User: What chemical problem does this site on a Streptomyces rochei response regulator transcription factor pose for an antibody Fv?

The target: MRNPSVPGQPLTPGQLAALRLAASGYTSRQIAARLGNTTESGVHLRLKEATVRLGARSRTHAVVIALRRRIIRFDDIEPATEPTPAEEGRADRAYWTTRYDA

The starting Fv: VH: QVQLQQSGPGLVKPSQTLSLTCGISGDSINKPYLEWNWLRQSPSRGLEWLGRTSYLDKWRNDYAVSMKSRITINPDTSRNQFSLQLNSVTPEDTAVYYCARGPMGFVPGDDELGGVWGRGTLVTVSS VL: QSVLTQPPSASGTPGQRVTISCSGSSSLMLISDVNWYQQVPGKPPKLLIYYNNYRPSGVSDRFSGSKSGTSASLAISGLQSEDEADYYCEAYDIISSTDVFGGGTKLTVL

Computed backbone of the complex, before any changes:
Amino acid sequence: MRNPSVPGQPLTPGQLAALRLAASGYTSRQIAARLGNTTESGVHLRLKEATVRLGARSRTHAVVIALRRRIIRFDDIEPATEPTPAEEGRADRAYWTTRYDA
Amino acid sequence: QVQLQQSGPGLVKPSQTLSLTCGISGDSINKPYLEWNWLRQSPSRGLEWLGRTSYLDKWRNDYAVSMKSRITINPDTSRNQFSLQLNSVTPEDTAVYYCARGPMGFVPGDDELGGVWGRGTLVTVSS
Amino acid sequence: QSVLTQPPSASGTPGQRVTISCSGSSSLMLISDVNWYQQVPGKPPKLLIYYNNYRPSGVSDRFSGSKSGTSASLAISGLQSEDEADYYCEAYDIISSTDVFGGGTKLTVL
């Protein structure tokens, strides 16, 4: 039986990559697709283990701690999607939509 | 045991470039989760952080706002060292310069949390 | 650029408890952790406290740190003559990714 993750350990490369994508707002399914070497369940485990290693209470808290400790940076995080202009013919109802892929 | 060994000229003329090197023994400069800093200290300004280079999955440099226009810090993995270049120096740049290893993001209890400092190098900027 | 403010000096007698303050702007102090360094004359600074209140191995439990609001404090209990040194606070500015040091406090043991 392997020992569980111990608090105070650095993140693995896989945990770090998953945490950066989670900080950019991707779901575990989207993260798995973007990484290409794991499943949605594998991403959940990486994020859970990252949360424990950071001493965080949740994934949201883990992101904040990682930022404060320089493990991830704001320039690693994708910005909010910009709203797109309303479609032609409906310009007076400009709505912000997310039509961008990652 | 990790040691930092500084080298470089102790006298630099105004308007020239101050260049220092920090050699690392007992550790690797490209080890993840470590930060390699340059600082300086003078009686008039106290202790000032100048900048750092660090590696996680790529190299990153961060510089003090007041220094950004004049400073460059470069890692050299083949020689296991990192350098400081400070352009266009004036007598106000006279100080003891330190290199230092710091940790990045570790929870307490990791043996890499202790800071390691070089002994310091006095650099005098004078005609 | 962010600024950390410390009193320029502090003093106490052996056995006393002394505190040294460090304050800064809301934008720095509310989101940043504070480290403390001890510098004995003629030597480089030594890390004393990190992440507000943690001690590295080998640092006496007579040293403690705390942070509340826009102020951080270093406390030294059971003051000893070898505690006479300069003390610096430091904070990482998460927005600019830079470090800021306080002006330092010279502690005299009377």
């Amino acid at each position: 039986m392997r020992n569980p993750s111990v608090p105070g350990q650095p993140l693995t490369p896989g945990q770090l990559a998953a945490l950066r994508l989670a900080a950019s707002g991707y779901t575990s399914r989207q993260i798995a697709a973007r990484l290409g070497n794991t499943t949605e369940s594998g991403v959940h485990l990486r994020l859970k283990e990252a949360t424990v290693r950071l001493g965080a209470r949740s994934r949201t808290h883990a992101v904040v701690i990682a930022l404060r400790r320089r493990i991830i940076r704001f320039d690693d995080i994708e910005p909010a999607t910009e709203p797109t202009p309303a479609e032609e013919g409906r310009a007076d109802r400009a709505y912000w939509t997310t039509r961008y892929d990652a | 045991q990790v040691q930092l060994q500084q080298s470089g000229p102790g006298l630099v003329k105004p308007s020239q470039t101050l260049s220092l090197t920090c050699g690392i023994s007992g550790d690797s400069i490209n080890k993840p989760y470590l930060e390699w800093n340059w600082l300086r200290q003078s009686p008039s300004r106290g202790l000032e952080w100048l900048g750092r280079t660090s590696y996680l999955d790529k190299w990153r440099n961060d510089y003090a706002v007041s220094m950004k226009s004049r400073i460059t810090i470069n890692p050299d993995t083949s020689r296991n060292q990192f350098s400081l270049q400070l352009n266009s120096v004036t007598p106000e740049d006279t100080a003891v310069y330190y290199c230092a290893r710091g940790p990045m993001g570790f929870v307490p209890g990791d043996d890499e949390l202790g800071g390691v400092w070089g002994r310091g190098t006095l650099v005098t900027v004078s005609s | 650029q962010s600024v950390l403010t410390q009193p320029p000096s502090a003093s106490g007698t052996p056995g006393q408890r002394v505190t040294i303050s460090c304050s800064g702007s809301s934008s720095l102090m509310l989101i940043s952790d504070v480290n403390w360094y001890q510098q004995v004359p003629g030597k480089p600074p030594k890390l004393l406290i990190y992440y507000n209140n943690y001690r590295p191995s080998g640092v006496s439990d007579r040293f403690s740190g705390s942070k509340s609001g826009t102020s951080a404090s270093l406390a030294i209990s059971g003051l000893q003559s070898e505690d006479e040194a300069d003390y610096y606070c430091e904070a990482y500015d998460i927005i600019s990714s830079t470090d800021v040091f306080g002006g330092g406090t010279k502690l005299t043991v009377l």

Model: The site mixes many arginines with a few aspartates and nonpolar patches, so a binder must accommodate charged and greasy groups side by side. All structures and binding effects described here are predicted rather than measured. Numbering runs sequentially along each chain, and residues without a heavy-chain or light-chain label are the target's. Each round is compared with the reference, the best design so far.

User: Round 1 is heavy-chain E35Q+D57Y. What happens?

Model: Heavy-chain Glu35 and Asp57 form salt bridges with target Arg70 and Arg20, respectively. Predicted binding is much weaker. No reliable complex emerges, so the cost of removing two acids near arginines is only a guess. The starting design remains the reference.

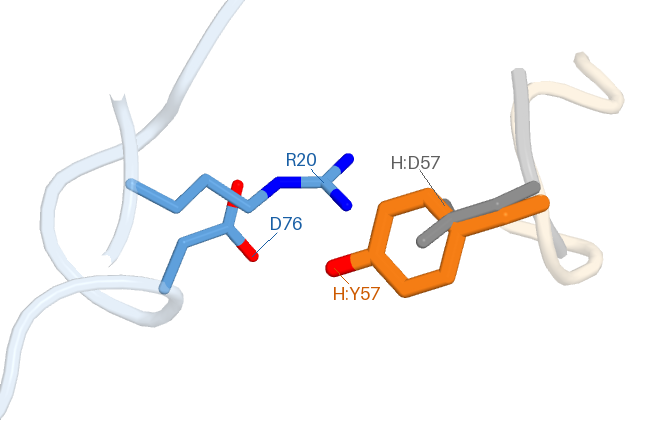
Heavy-chain D57Y overlaid on the earlier pose, with the old side chain gray, the new one orange, and target Arg20 and Asp76 blue. Dashes in these pictures mark polar contacts in a single prediction; the discussion ignores those that don't recur across predictions.

User: What about heavy-chain E35Q+F106M?

Model: Heavy-chain Glu35 pairs with Arg70, and heavy-chain Phe106 rests on Pro10. The predicted effect is negative. The glutamine only grazes Arg70 and the methionine Arg69, so either the lost charge pair or the lost ring packing could be responsible.

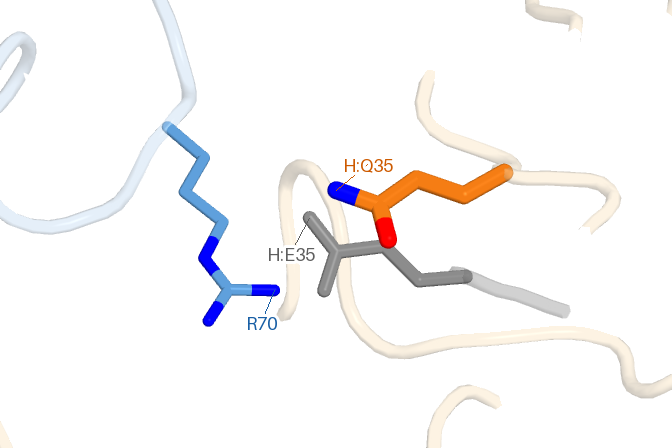
Heavy-chain E35Q beside target Arg70.

User: And heavy-chain Y33W+P103N with light-chain Y92I?

Model: Heavy-chain Tyr33 lies against Pro10 and Ile71 and hydrogen-bonds to the Leu11 backbone. Heavy-chain Pro103 brushes Arg70, which light-chain Tyr92 packs against. Predicted binding is essentially unchanged, so the reference stays. Tryptophan keeps the tyrosine's contacts and adds packing with Leu11 and Leu16, suggesting room for a larger ring. The other new residues meet Arg70 much as before.

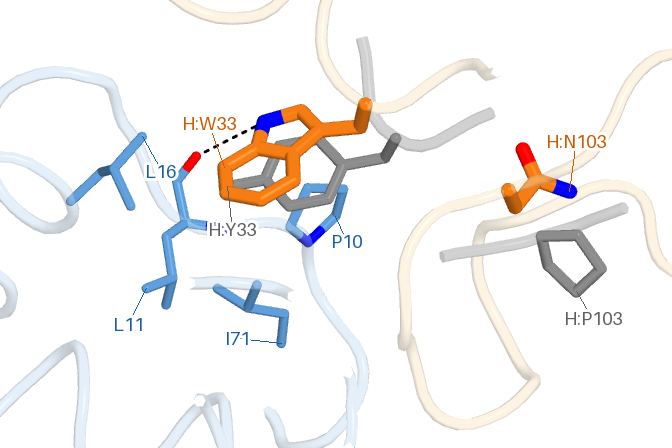
Heavy-chain Y33W+P103N with target Pro10, Leu11, Leu16 and Ile71.

User: How does heavy-chain E35D+V107S fare?

Model: Heavy-chain Glu35 reaches Arg70, while heavy-chain Val107 touches Pro7 and Gly8. Predicted binding is reduced. The Fv shifts, neither new residue holds a contact, and heavy-chain Met104 leaves Arg70. Aspartate may be too short for the salt bridge, and serine offers less nonpolar surface.

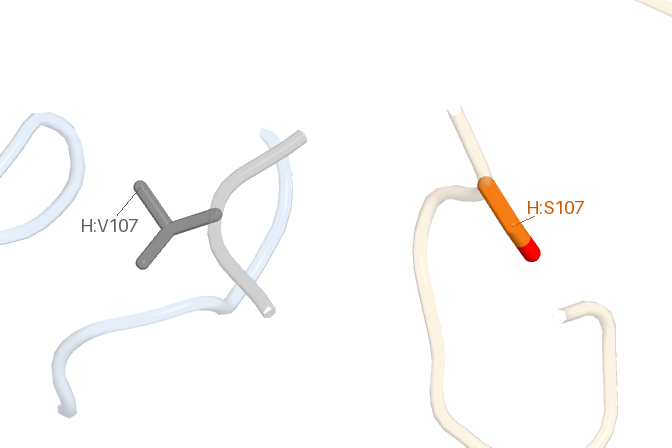
Heavy-chain V107S, with the old binder overlaid on the new pose.

User: Round 5 combines heavy-chain D57I with light-chain I31K+I94L. What follows?

Model: Heavy-chain Asp57 pairs with Arg20, the light-chain Ile31 backbone hydrogen-bonds to Arg68, and light-chain Ile94 contacts Leu67, Arg68 and Phe74. Predicted binding is weaker. In a shifted pose, the salt bridge and hydrogen bond fade to glancing contacts, and leucine retains only Phe74. Removing an acid and adding a lysine probably suits this basic surface poorly.

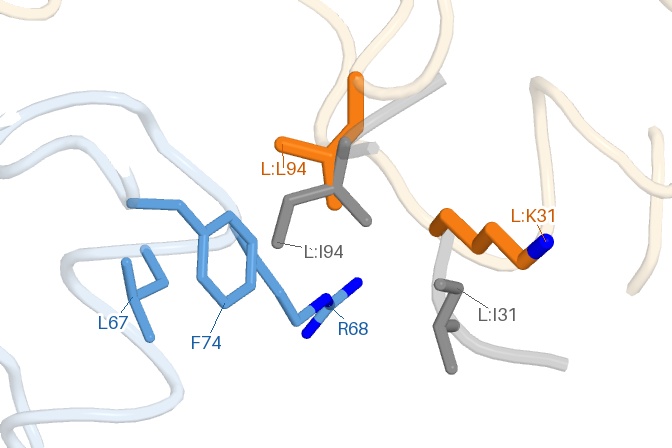
Light-chain I31K+I94L near target Leu67, Arg68 and Phe74.

User: What of heavy-chain Y33F+F106N with light-chain Y92R?

Model: Both heavy-chain rings touch Pro10, the tyrosine also bonding to Leu11, and light-chain Tyr92 lies along Arg70. The predicted effect is negative. The Fv moves, placing phenylalanine on Leu16 without the hydrogen bond, asparagine on Pro10 and Leu11, and the new arginine against Arg70. The missing hydroxyl and charge repulsion are both plausible causes.

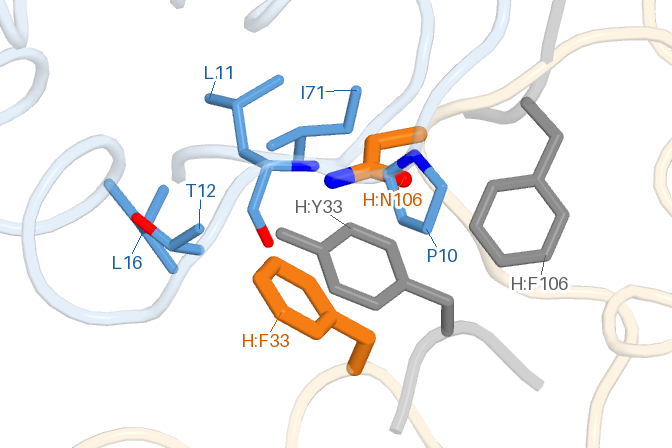
Heavy-chain Y33F+F106N around target Pro10, Leu11, Leu16 and Ile71.

User: And heavy-chain R52W+R60K+G105K?

Model: Heavy-chain Arg52 sits near Arg70, heavy-chain Arg60 lies against Arg73 and bridges to Asp75 and Asp76, and heavy-chain Gly105 skims Arg69 and Ile71. Predicted binding is greatly reduced. Without a trustworthy pose, crowding by the bulkier side chains remains speculation.

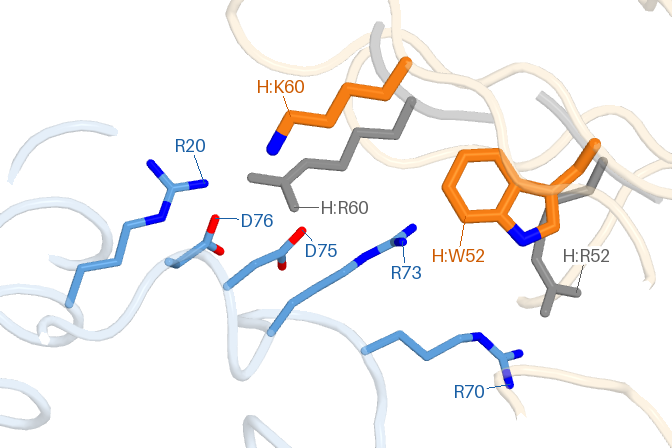
Heavy-chain R52W+R60K overlaid on the earlier pose near target Arg70, Arg73, Asp75 and Asp76.

User: What does heavy-chain L56M+D57K with light-chain I95E do?

Model: Heavy-chain Leu56 covers Leu16 and Ile71, heavy-chain Asp57 pairs with Arg20, and light-chain Ile95 grazes Phe74. Predicted binding is about the same, and the reference stands. The pose changes, with methionine on Arg20 and neither new charge engaged. Fresh contacts, including a salt bridge from light-chain Asp33 to Arg69, may offset the losses.

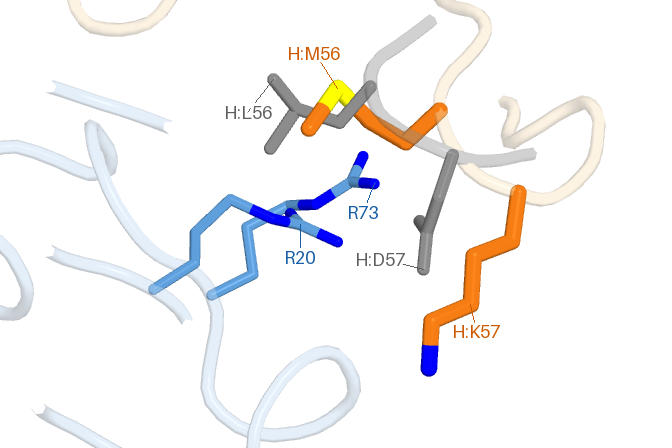
Heavy-chain L56M+D57K near target Arg20 and Arg73, with the old binder overlaid on the new pose.

User: How about heavy-chain Y33T+V107T?

Model: Heavy-chain Tyr33 and Val107 hold the target loop spanning Pro7 to Leu11. Predicted binding is weaker. The Fv shifts, the first threonine scarcely reaches Leu16, the second finds no stable partner, and heavy-chain Phe106 loses Pro10. Threonine is probably too small to replace the ring, though neither mutation is isolated.

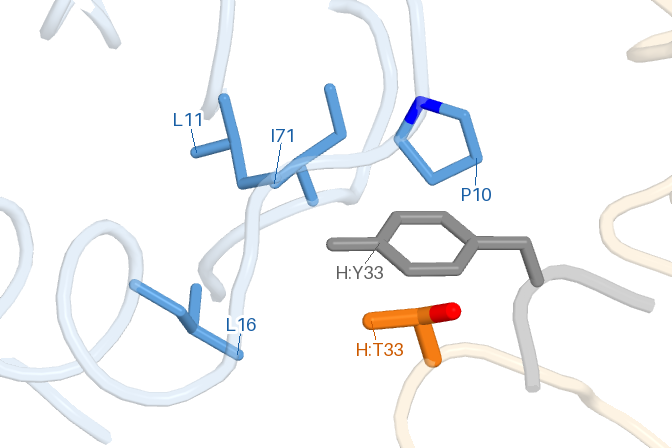
Heavy-chain Y33T with target Pro10, Leu11, Leu16 and Ile71.

User: Round 10 is heavy-chain Y33I+R52L+R60G. What is predicted?

Model: Heavy-chain Tyr33 contacts Pro10, Leu11 and Ile71, heavy-chain Arg52 neighbors Arg70, and heavy-chain Arg60 pairs with Asp75 and Asp76. The predicted effect is strongly negative. No dependable arrangement emerges; losing the ring and the salt bridges together may remove too much.

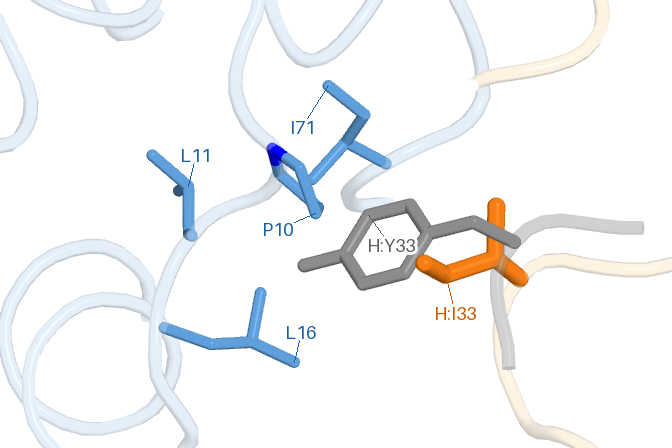
Heavy-chain Y33I overlaid on the earlier pose near target Pro10, Leu11, Leu16 and Ile71.

User: And light-chain I31F+S32A+I95F?

Model: Light-chain Ile31 bonds to Arg68 through its backbone, while light-chain Ser32 and Ile95 just brush Arg68 and Phe74, respectively. Predicted binding is improved, and this becomes the reference. Light-chain Phe95 now packs against Phe74, while the other two only skim Arg68. Heavy-chain Phe106 gains Gly8 and Gln9, and heavy-chain Arg60 loses its Asp75 bridge. Aromatic packing is a likely contributor, but the three mutations cannot be separated.

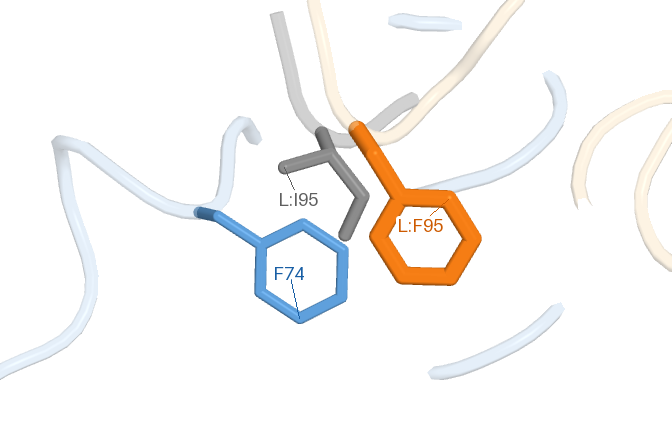
Light-chain I95F beside target Phe74.

User: What about heavy-chain E35G with light-chain A32S+Y92L?

Model: Heavy-chain Glu35 and light-chain Tyr92 both contact Arg70, and light-chain Ala32 grazes Arg68. Predicted binding is reduced. Leucine still touches Arg70, but glycine and serine hold nothing, and heavy-chain Arg52 and Met104 lose their contacts with that arginine. Loosening its surroundings on several sides at once may be the cost.

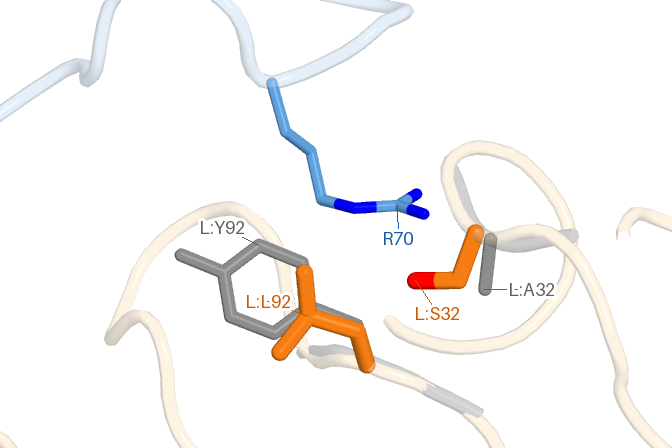
Light-chain A32S+Y92L with target Arg70, the old binder overlaid on the new pose.

User: And heavy-chain P103G with light-chain Y92L?

Model: Heavy-chain Pro103 lightly touches Arg70, and light-chain Tyr92 rests against it. Predicted binding is roughly unchanged, so neither mutation is kept. Leucine preserves the packing, and the glycine backbone hydrogen-bonds to Arg70. As with isoleucine earlier, a nonaromatic hydrophobe seems tolerable at light-chain position 92.

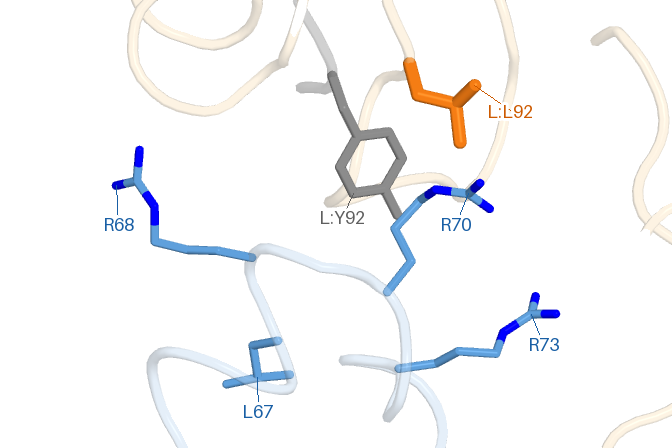
Light-chain Y92L among target Leu67, Arg68, Arg70 and Arg73.

User: How does heavy-chain E35G with light-chain D33E fare?

Model: Heavy-chain Glu35 forms a salt bridge with Arg70, and light-chain Asp33 another with Arg68. Predicted binding is stronger, and both mutations enter the reference. Glycine makes no lasting contact, while light-chain Glu33 lies along Arg68 and pairs with Arg69. Heavy-chain Tyr33 adds packing with Leu11. The longer acid's reach may help, though neither mutation is tried alone. Heavy-chain Glu35 is evidently dispensable here, so the earlier setbacks involving it may depend on the replacement or the accompanying mutations.

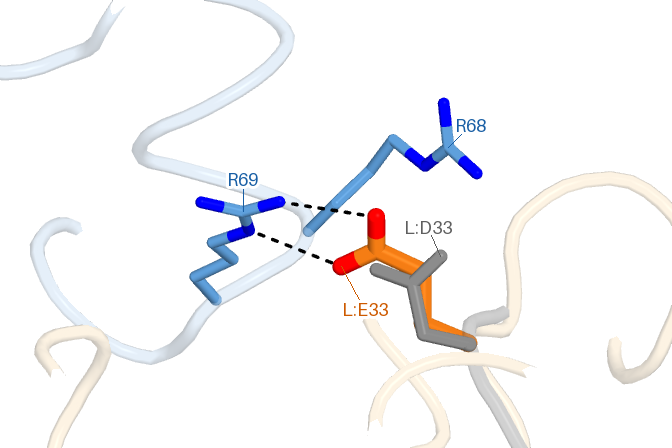
Light-chain D33E beside target Arg68 and Arg69.

User: Round 15 is heavy-chain S54Y+M104G. What happens?

Model: Heavy-chain Ser54 skims Arg73, and heavy-chain Met104 lies against Arg70. The predicted effect is negative and large. Tyrosine packs with and hydrogen-bonds to Arg73, but glycine merely brushes Arg69, the pose moves, and heavy-chain Leu56 loses Leu16 and Ile71. The lost nonpolar packing probably outweighs the gain.

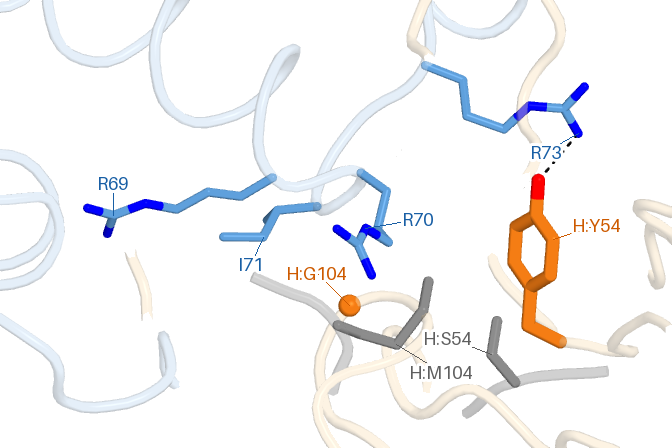
Heavy-chain S54Y+M104G with target Arg69, Arg70, Ile71 and Arg73.

User: What of heavy-chain R52M+F106V with light-chain F31D?

Model: In this reference, heavy-chain Arg52 neighbors Arg70, heavy-chain Phe106 nestles among Gln9, Pro10, Leu11, Leu54 and Ile71, and the light-chain Phe31 backbone bonds to Arg68. Predicted binding is weaker. Methionine packs against Arg70 and aspartate against Arg68, but valine keeps only Gln9 and Pro10, and light-chain Glu90 loses its salt bridge to Arg70. An underfilled hydrophobic patch may be part of the reason.

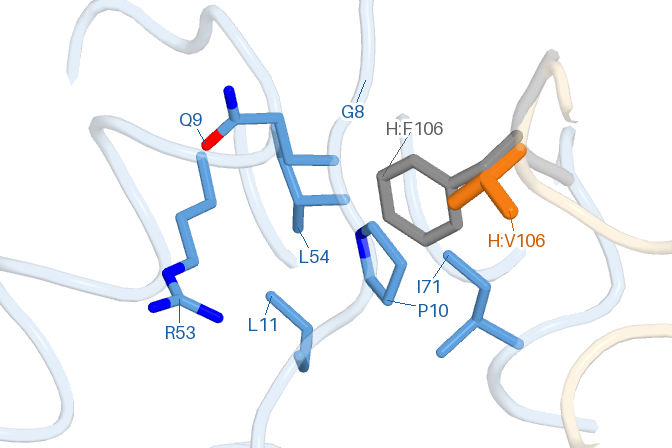
Heavy-chain F106V among target Gln9, Pro10, Leu11, Leu54 and Ile71.

User: And heavy-chain S54Y+V107P?

Model: Heavy-chain Ser54 grazes Arg73, and heavy-chain Val107 now has no consistent partner. Predicted binding is reduced. Tyrosine only skims Arg70 and Arg73, and proline stays unengaged, so their own contacts explain little. Packing lost by heavy-chain Tyr33 and Arg60 and light-chain Tyr51 suggests an indirect effect.

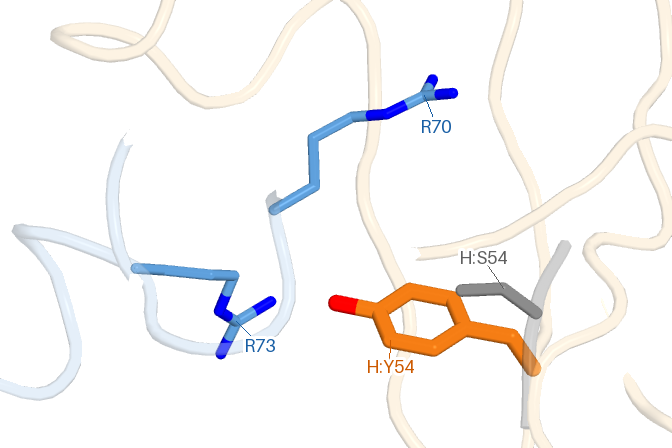
Heavy-chain S54Y near target Arg70 and Arg73.

User: What about heavy-chain S54Y+M104G with light-chain N52D?

Model: Heavy-chain Ser54 brushes Arg73, heavy-chain Met104 covers Arg70, and light-chain Asn52 has no regular contact. Predicted binding is far weaker, with no credible pose to inspect. This echoes round 15, pointing to the heavy-chain pair without singling out either member.

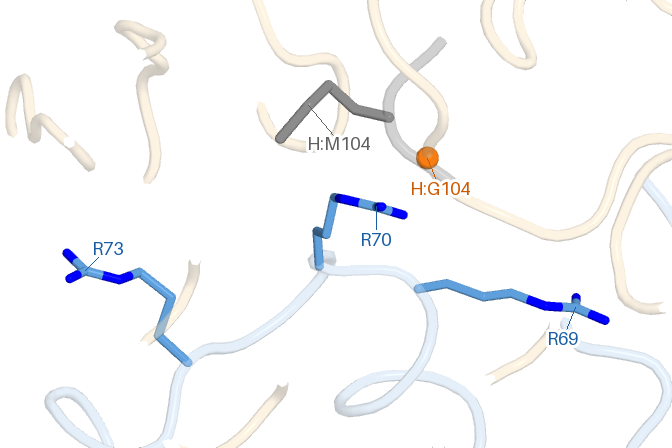
Heavy-chain M104G near target Arg69, Arg70 and Arg73.

User: Which design is best overall?

Model: It carries heavy-chain E35G and light-chain I31F+S32A+D33E+I95F, from rounds 11 and 14. Its predicted binding is much stronger than the starting design's, with moderate confidence in the modelled interface.

Its sequence: VH: QVQLQQSGPGLVKPSQTLSLTCGISGDSINKPYLGWNWLRQSPSRGLEWLGRTSYLDKWRNDYAVSMKSRITINPDTSRNQFSLQLNSVTPEDTAVYYCARGPMGFVPGDDELGGVWGRGTLVTVSS VL: QSVLTQPPSASGTPGQRVTISCSGSSSLMLFAEVNWYQQVPGKPPKLLIYYNNYRPSGVSDRFSGSKSGTSASLAISGLQSEDEADYYCEAYDIFSSTDVFGGGTKLTVL

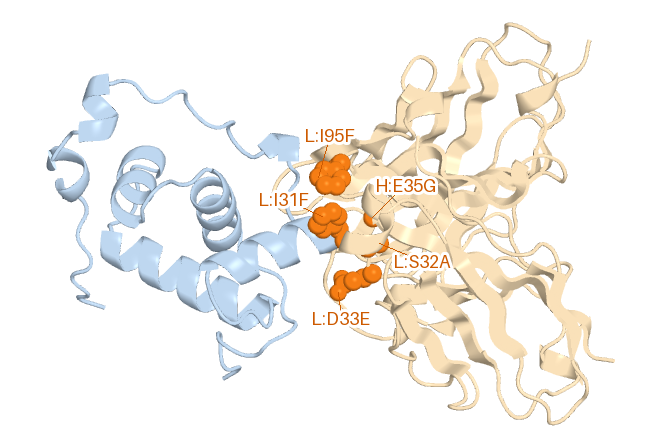
The final complex, with the target pale blue, the binder pale orange and mutated side chains as orange spheres.

User: What does this target want from a binder?

Model: The predictions favor large rings on its nonpolar patches, although every round combines mutations, so individual roles are inferred. Heavy-chain position 33 suits tyrosine or tryptophan, which cover Pro10 and Ile71 while hydrogen-bonding to Leu11. Heavy-chain Phe106 fills the patch by Leu54, heavy-chain Leu56 covers Leu16, and light-chain Ile94 and Phe95 meet Phe74.

For the arginines, they favor acids backed by side chains that pack alongside. Light-chain Glu33 spans Arg68 and Arg69, and heavy-chain Asp57 and Asp62 pair with target Arg20 and Arg73. Arg70 takes charge partners from light-chain Glu90 and Asp99, and packing from heavy-chain Met104 and light-chain Tyr92, which may be why heavy-chain position 35 can be glycine. Heavy-chain Arg60 supplies the opposite charge for Asp76.

They disfavor combinations that shrink heavy-chain positions 33, 104 or 106, put tyrosine at heavy-chain position 54, replace heavy-chain Arg52 and Arg60 together, or add positive charge beside target Arg68 and Arg70.